The target is a protein-tyrosine-phosphatase from Planctomycetota.

Target sequence: MADTKTILMVCTGNTCRSPMAEGFAKHLIAQHLGITSDDLPARGYDIRSAGSFAYDGAPVSPESVQALQTHNIDIAAHTSSALTPDLIDKADLIYCMTDSHRQAVLSIAPQAAHKTHRLIPDQNVSDPIGMGLTAYLKTADMILAGLKNRLSEML

Starting minibinder: NDEDEAENAREYERIARELPERMRESLRRYFEALREALREGKMTGAQVRRALQIRRVQLLEAARQQQ

This is the structural model for those sequences.
């Protein structure tokens, strides 16, 4: 493969929803290819996430770590990244948790409209912040289902 | 250092008092993650306070939308 495929997941803080989406996407793509997630870069996949109201270096929420642990996916090492024009430009596909996140991407880079989508076309992924582990588990299930649909189209 | 830890704890306590009770455990768990990052040298005390303020904004907005 000559080119890297870059997929960017976007939420607000990059500590709750989009780290879960990143983890699930890595897992699903690696599973499809029959490899481990660590080998994705060697196979031309760059899966990342960012936040529209975020700064670099914040830890992922413990509830997100716990939610993905129930799927045998470890995201504990995730640190947040701010959404930037460079990240948007580099991405081949951008999946946003909500329409507001999609609008935030487009306010930075209007030319990205053709590659920027809500993860679930007709539904926002609710923010579980502050609502306890059960809410994060429900949100994780929504994200996983949305990614299965999106990645079946791409893979 | 001890001064950063004390300042961070005061900031945490101030934010916790602003929040609905149902959200305080979530903030507490996140503050523990921030304290671990500080202890491991991955964050400075100022970065921890900034992260707490960002989390405050997120939690207050979530609380407003539930009303």

Every structure and outcome described here is an in silico prediction, not a measurement.

## Round 1: Q58R

Q58R, in the binder's third helix, ranks better than the starting design and becomes the running best. The glutamine rests against the target's I129. Arginine keeps that contact, reaches T12, hydrogen-bonds to T15 and forms a salt bridge with D127. These gains appear to outweigh the nearby positive charge of the target's R17.

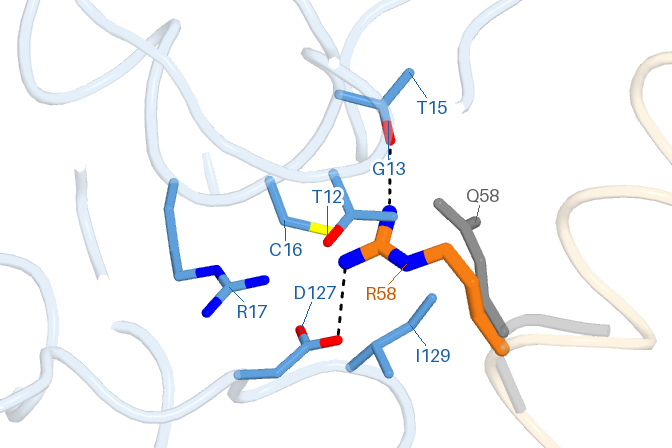
Q58R beside target residues T12, T15, R17, D127 and I129, with the old side chain gray, the new one orange and the target's residues blue. Here and below, any dashes link polar atoms that lie close in one sampled model; the text follows the consensus of the predictions, so the two can differ.

## Round 2: Y30F

With Y30F, in the second helix, predicted affinity is far lower, and the swap is dropped. Tyrosine lies against the target's P59 and S61 and hydrogen-bonds to the P59 backbone. Phenylalanine lacks the hydroxyl for that bond and only grazes both residues, which suggests that the hydroxyl helps seat the ring.

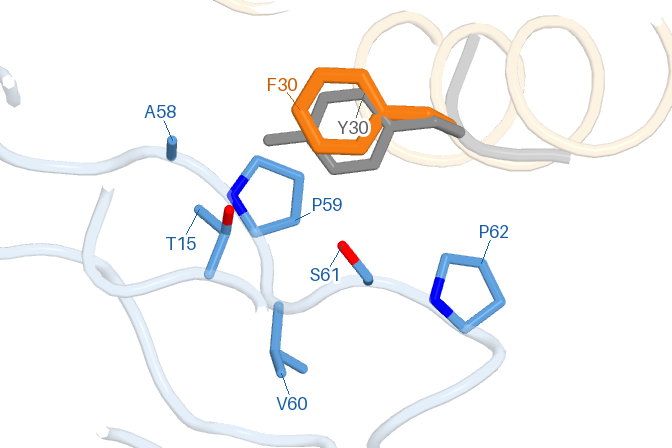
Y30F with the target's P59, S61 and P62.

## Round 3: A33I/R50F

The pair A33I/R50F ranks far worse and is discarded. In the second helix, isoleucine keeps alanine's contact with the target's P59 and adds P62. In the third, phenylalanine meets the target's Y55, as arginine does, while the binder's Q47 loses touch with that ring. These modest changes do not explain so large a fall.

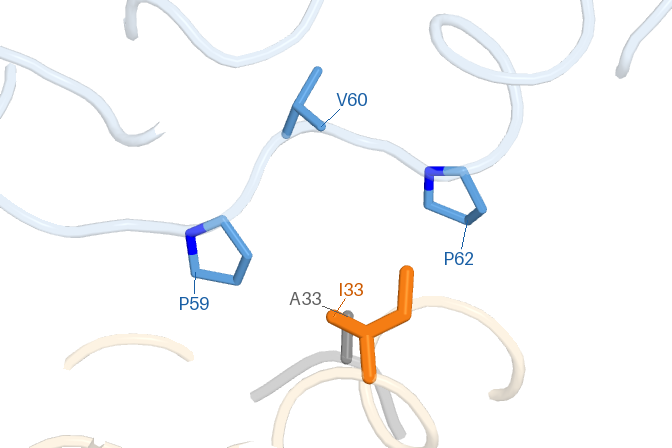
A33I with the target's P59, V60 and P62.

## Round 4: M23I/R29K/R55K

M23I/R29K/R55K ranks far worse, so the running best stands. The binder can no longer be placed reliably on the target. In the running best, M23 touches the target's G130, R29 meets its P62 and Q66, and R55 hydrogen-bonds to its T15 and S61. Lysine keeps arginine's charge but offers fewer hydrogen-bonding options, a possible cost that cannot be separated from the swap at 23.

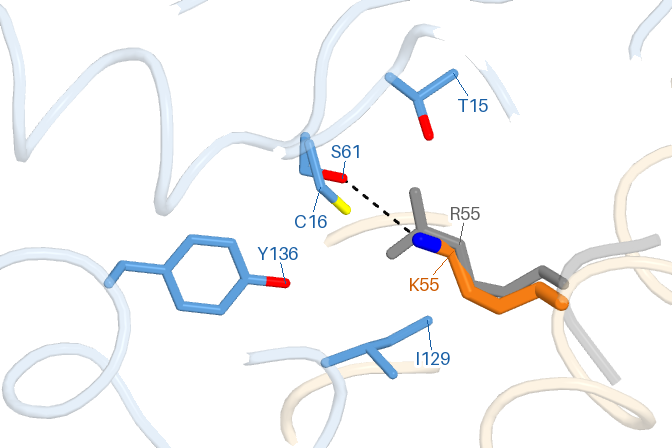
R55K with the target's T15, S61 and I129.

## Round 5: E40K/R58M/A62R

Predicted affinity is higher with E40K/R58M/A62R, and all three swaps are carried forward. Methionine at 58 gives up the salt bridge and hydrogen bond but fits against the target's T12, G13 and I129, with no positive charge near R17. One turn along the helix, arginine at 62 replaces an alanine that hardly reaches I129. It hydrogen-bonds to the target's D127 backbone and lies along D127, I129 and M131. Position 40 makes no lasting contact either way, so the gain probably comes from 58, 62 or both.

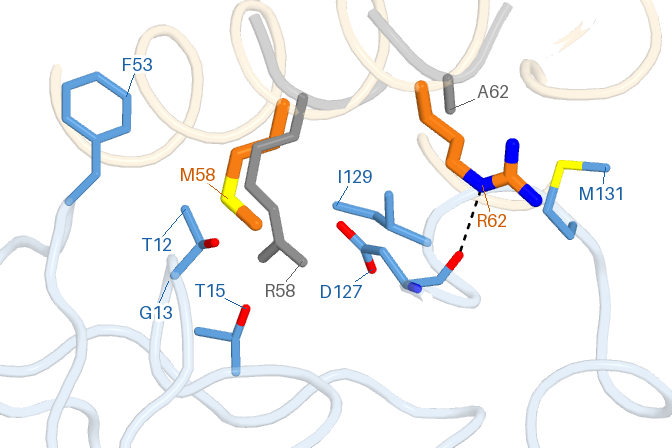
R58M/A62R with the target's T12, G13, D127, I129 and M131.

## Round 6: A33L/R55Y

A33L/R55Y ranks about the same and is not adopted. Leucine at 33 adds the target's P62 to the existing P59 contact. Tyrosine at 55 stays against the target's I129 but loses arginine's hydrogen bonds to T15 and S61. The bonds from binder S26 to target E63 and from binder R29 to target Q66 also disappear. Either these polar links are dispensable here, or the new hydrophobic surface makes up for them.

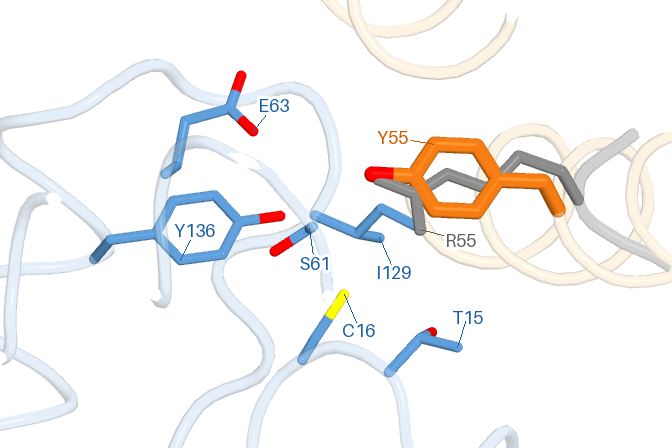
R55Y with the target's T15, S61 and I129.

## Round 7: S26T/L59M/Q66S

The combination S26T/L59M/Q66S ranks worse and is set aside. Threonine at 26 still touches the target's G130 but lacks serine's hydrogen bond to E63. Methionine at 59 keeps leucine's contact with the target's I129, while the short serine at 66 scarcely reaches M131. The binder's R29 also lets go of the target's P62 and Q66. Several small losses may be adding up.

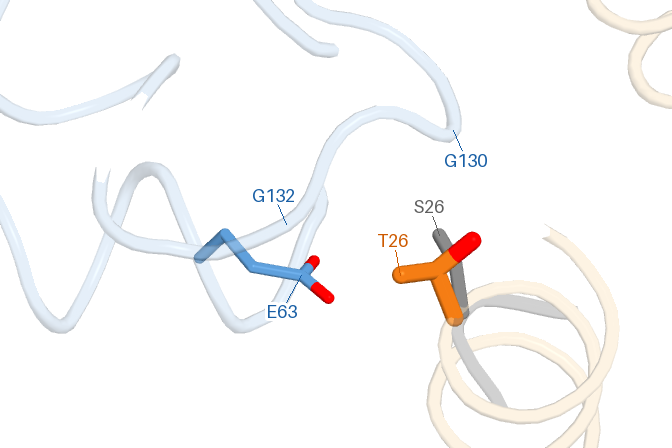
S26T with the target's E63 and G130.

## Round 8: R29H/A51F/M58V

R29H/A51F/M58V gives far lower predicted affinity and is not kept. Histidine at 29 hydrogen-bonds to the target's E63 instead of Q66, and the binder's S26 loses its own bond to E63. Phenylalanine at 51 gains the target's G57 and A58, but the neighbouring R50 and I54 lose the target's Y55 and F53, respectively. Valine at 58 retains only I129, apparently too short to reach T12 and G13. Any of the three could contribute.

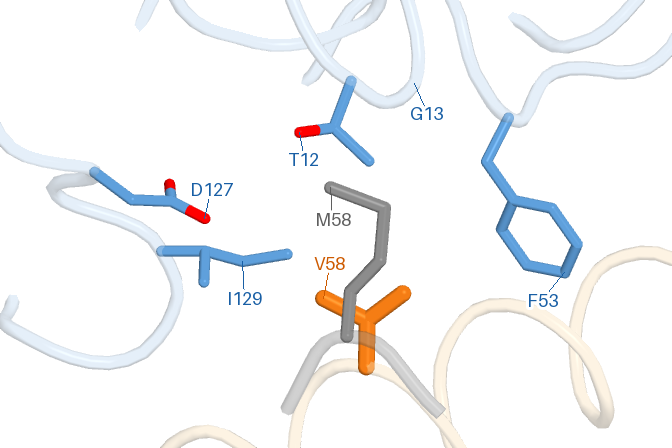
M58V with the target's T12, G13 and I129.

## Round 9: L59W

On its own, L59W ranks far worse, and leucine stays. Leucine sits against the target's I129, whereas tryptophan only brushes I129 and G130. The binder's R22 and M23 gain contacts along this target loop, but its R55 loses the hydrogen bond to T15 and its R29 leaves the target's P62 and Q66. The large ring probably does not fit and shifts the binder.

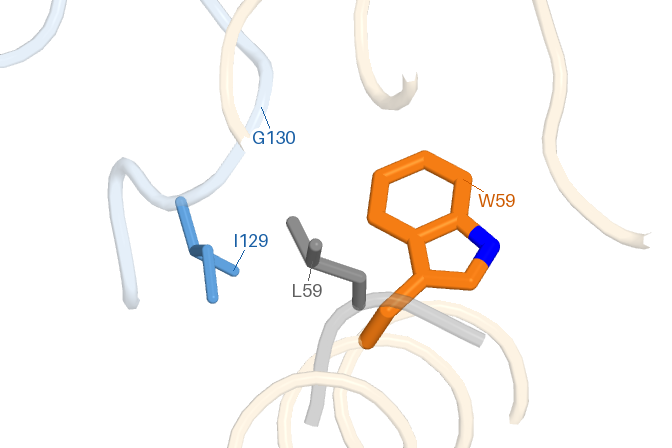
L59W with the target's I129 and G130.

## Round 10: A9R/M58Q/R62A

Predicted affinity is far lower for A9R/M58Q/R62A, which is discarded. Position 9, in the first helix, has no stable contact before or after. The other swaps restore the starting residues: glutamine at 58 loses the target's T12 and G13, and alanine at 62 loses D127 and M131 and hardly meets I129. This supports the idea that 58 and 62, taken together, matter.

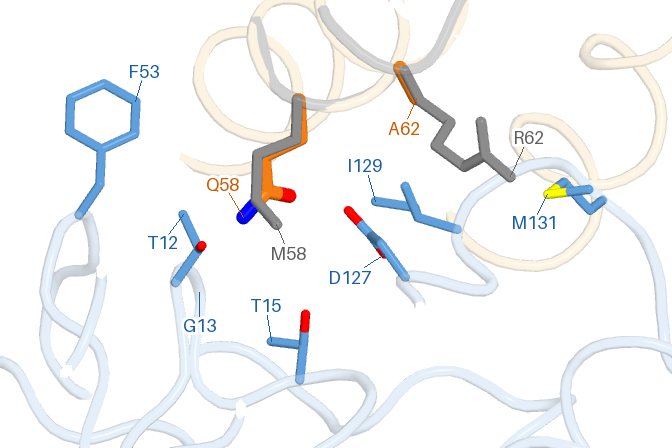
M58Q/R62A with the target's T12, G13, D127, I129 and M131.

## Round 11: E3D/M23P

E3D/M23P ranks worse, leaving the running best unchanged. Position 3 has no regular contact with the target. At 23, methionine rests on the target's G130, which proline only skims. The binder's R22 gains M131, but its R29 loses the target's P62 and Q66. Proline lacks the backbone NH that helical hydrogen bonding needs, so it may also distort the second helix.

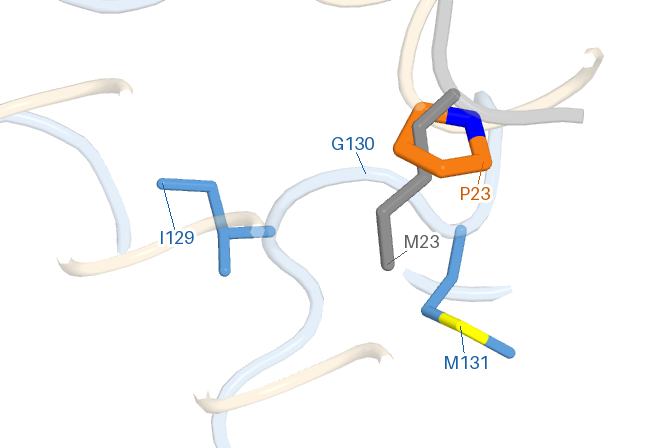
M23P with the target's I129, G130 and M131.

## Round 12: I54Y/R62Y

Two tyrosines, I54Y/R62Y, lower the predicted affinity, and neither is retained. At 54, tyrosine adds the target's A54 to isoleucine's contacts with F53 and Y55. At 62, it reproduces arginine's contacts, including the bond to the target's D127 backbone. The binder's A51 and M58 gain contacts near the target's F53 and Y55, while its R29, A33 and Q66 lose theirs with P62, P59 and M131. Local gains may come at the expense of the wider fit.

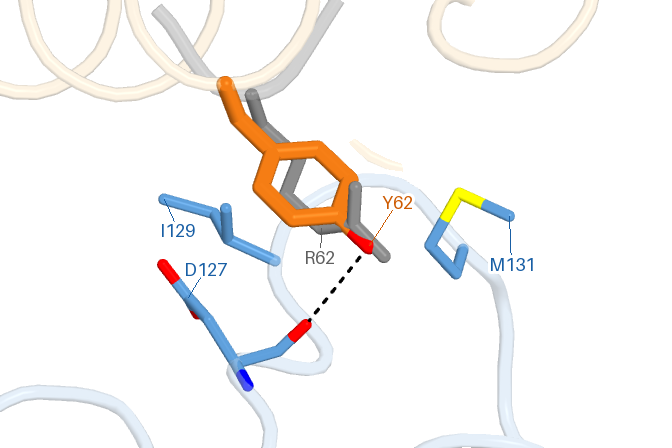
R62Y with the target's D127, I129 and M131.

## Round 13: A37F/R55W

A37F/R55W ranks better and becomes the running best. Alanine at 37 has no lasting contact, but phenylalanine extends from the second helix to the target's P59 and T79. Tryptophan at 55 loses arginine's hydrogen bond to S61, keeps one to T15 and lies against the target's T15, C16, S61 and I129. The binder's loop residue M43 also gains the target's A58. Both rings plausibly bury more surface, though their separate effects are unknown.

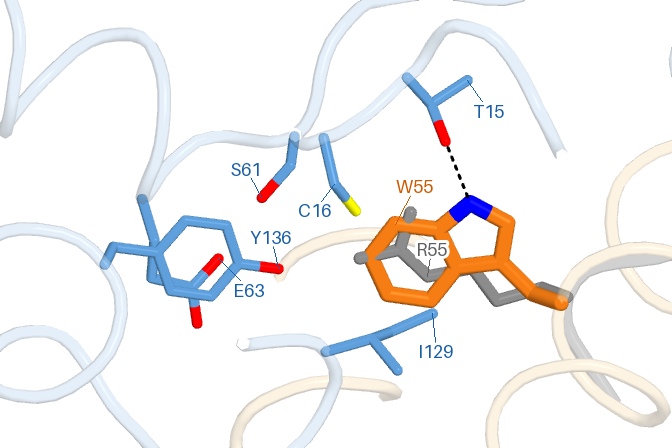
R55W with the target's T15, C16, S61 and I129.

## Round 14: Y30L/F37M

With Y30L/F37M the design ranks far worse, and both swaps are dropped. No reliable binding arrangement emerges. The swaps remove two rings that rest on the target's P59, along with the hydrogen bond to its backbone. Aromatic faces stack well against proline, and round 2 already points to Y30, but the loss of F37 may matter too.

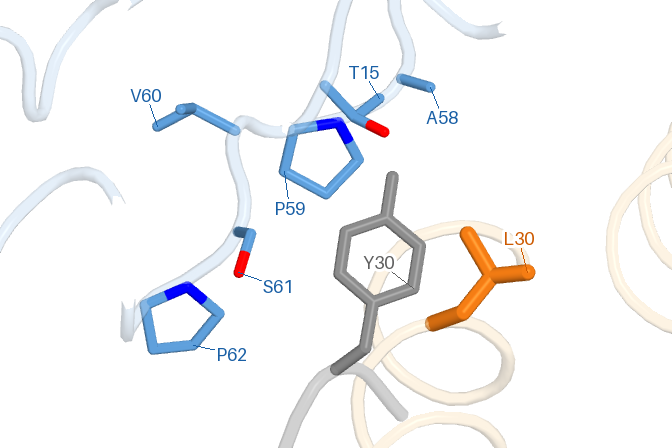
Y30L with the target's P59 and S61.

## Round 15: R22E

R22E leaves predicted affinity essentially unchanged, so arginine remains. This second-helix residue is at the fringe of the interface: arginine brushes the target's G130 and M131, and glutamate brushes only G130. Such slight contact probably explains why reversing the charge matters so little.

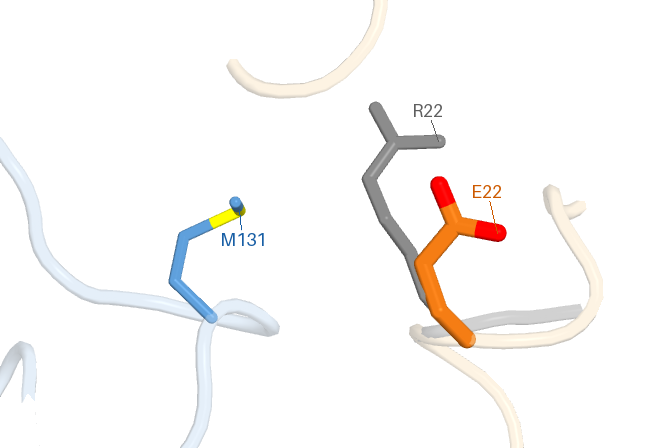
R22E with the target's M131.

## Round 16: R22F/Y30F/R62L

The set R22F/Y30F/R62L ranks worse and is not carried forward. Phenylalanine at 22 makes firmer contact with the target's M131. Phenylalanine at 30 still meets the target's P59 but loses S61 and the backbone hydrogen bond. Leucine at 62 keeps the target's I129 and M131 but loses D127. The added hydrophobic contact does not seem to compensate for the missing bonds.

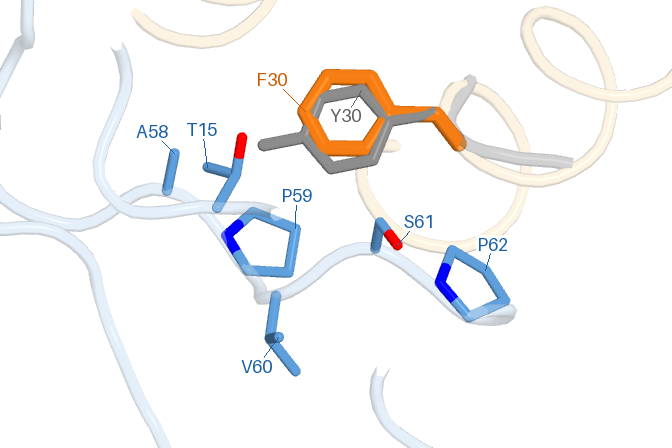
Y30F with the target's P59 and S61.

## Round 17: M58R/R62A

Predicted affinity is lower with M58R/R62A, and the running best holds. Arginine at 58 regains the salt bridge to the target's D127 and the bond to T15, but sits near R17 and gives up T12 and G13. Alanine at 62 loses nearly all of arginine's contacts, and the binder's W55 loses its bond to T15. As in round 5, the M58 and R62 pairing comes out ahead, despite having no salt bridge.

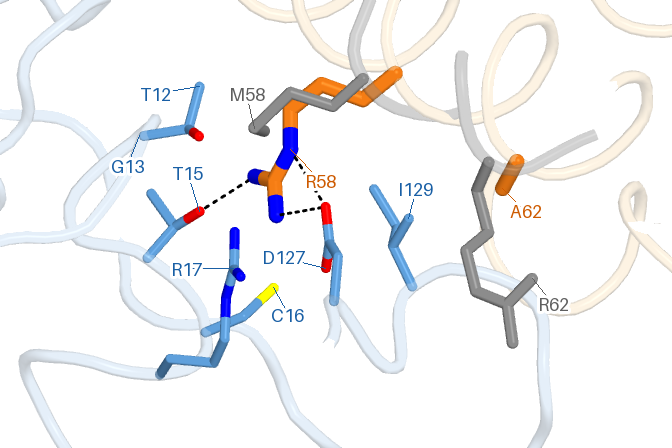
M58R/R62A with the target's T12, T15, R17, D127 and I129.

## Round 18: W55I/Q66L

W55I/Q66L ranks worse and is set aside. Isoleucine at 55 keeps only the target's I129, losing T15, C16 and S61. Leucine at 66 touches the target's M131, as glutamine does, although the binder's R62 loses that contact. The missing tryptophan ring is the likelier cause, but it is not tested alone.

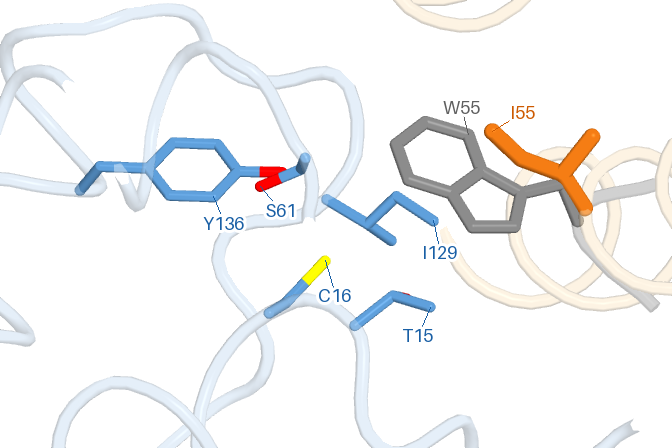
W55I with the target's T15, C16, S61 and I129.

## What this target wants

The best design is the one from round 13. It carries A37F/E40K/R55W/Q58M/A62R, ranks far better than the start and has a confidently predicted interface.

Its sequence: NDEDEAENAREYERIARELPERMRESLRRYFEALREFLRKGKMTGAQVRRALQIWRVMLLERARQQQ

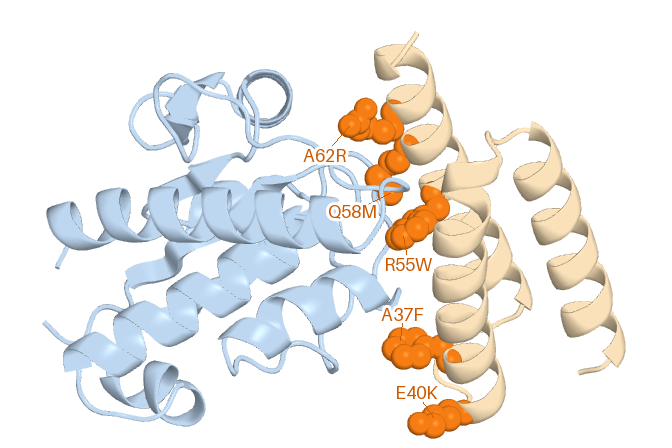
The final complex, with the target pale blue, the binder pale orange and side chains that differ from the start as orange spheres.

The predictions favor a binder that grips two areas. Around the target's P59, the second helix does best with tyrosine at 30, offering both a ring and a hydroxyl for the target's backbone. A33, L34 and an aromatic residue at 37 complete this patch.

Around the target's I129, the third helix does best with tryptophan at 55, reaching T15 and C16; a long, uncharged methionine at 58, reaching T12 and G13; leucine at 59; and arginine at 62, bonding to the D127 backbone. Apart from leucine, these preferences rest on combined swaps. The binder's R50, I54 and V57 cover the target's F53 and Y55, while its M23, S26 and Q66 line G130 and M131. Charge at 22 seems to matter little.

The clearest things to avoid are removing the hydroxyl at 30 and putting tryptophan at 59. Combined swaps also argue against shortening 55, 58 or 62 and against proline at 23. Extra bulk appears to raise predicted affinity only where it reaches new target surface while leaving both grips in place.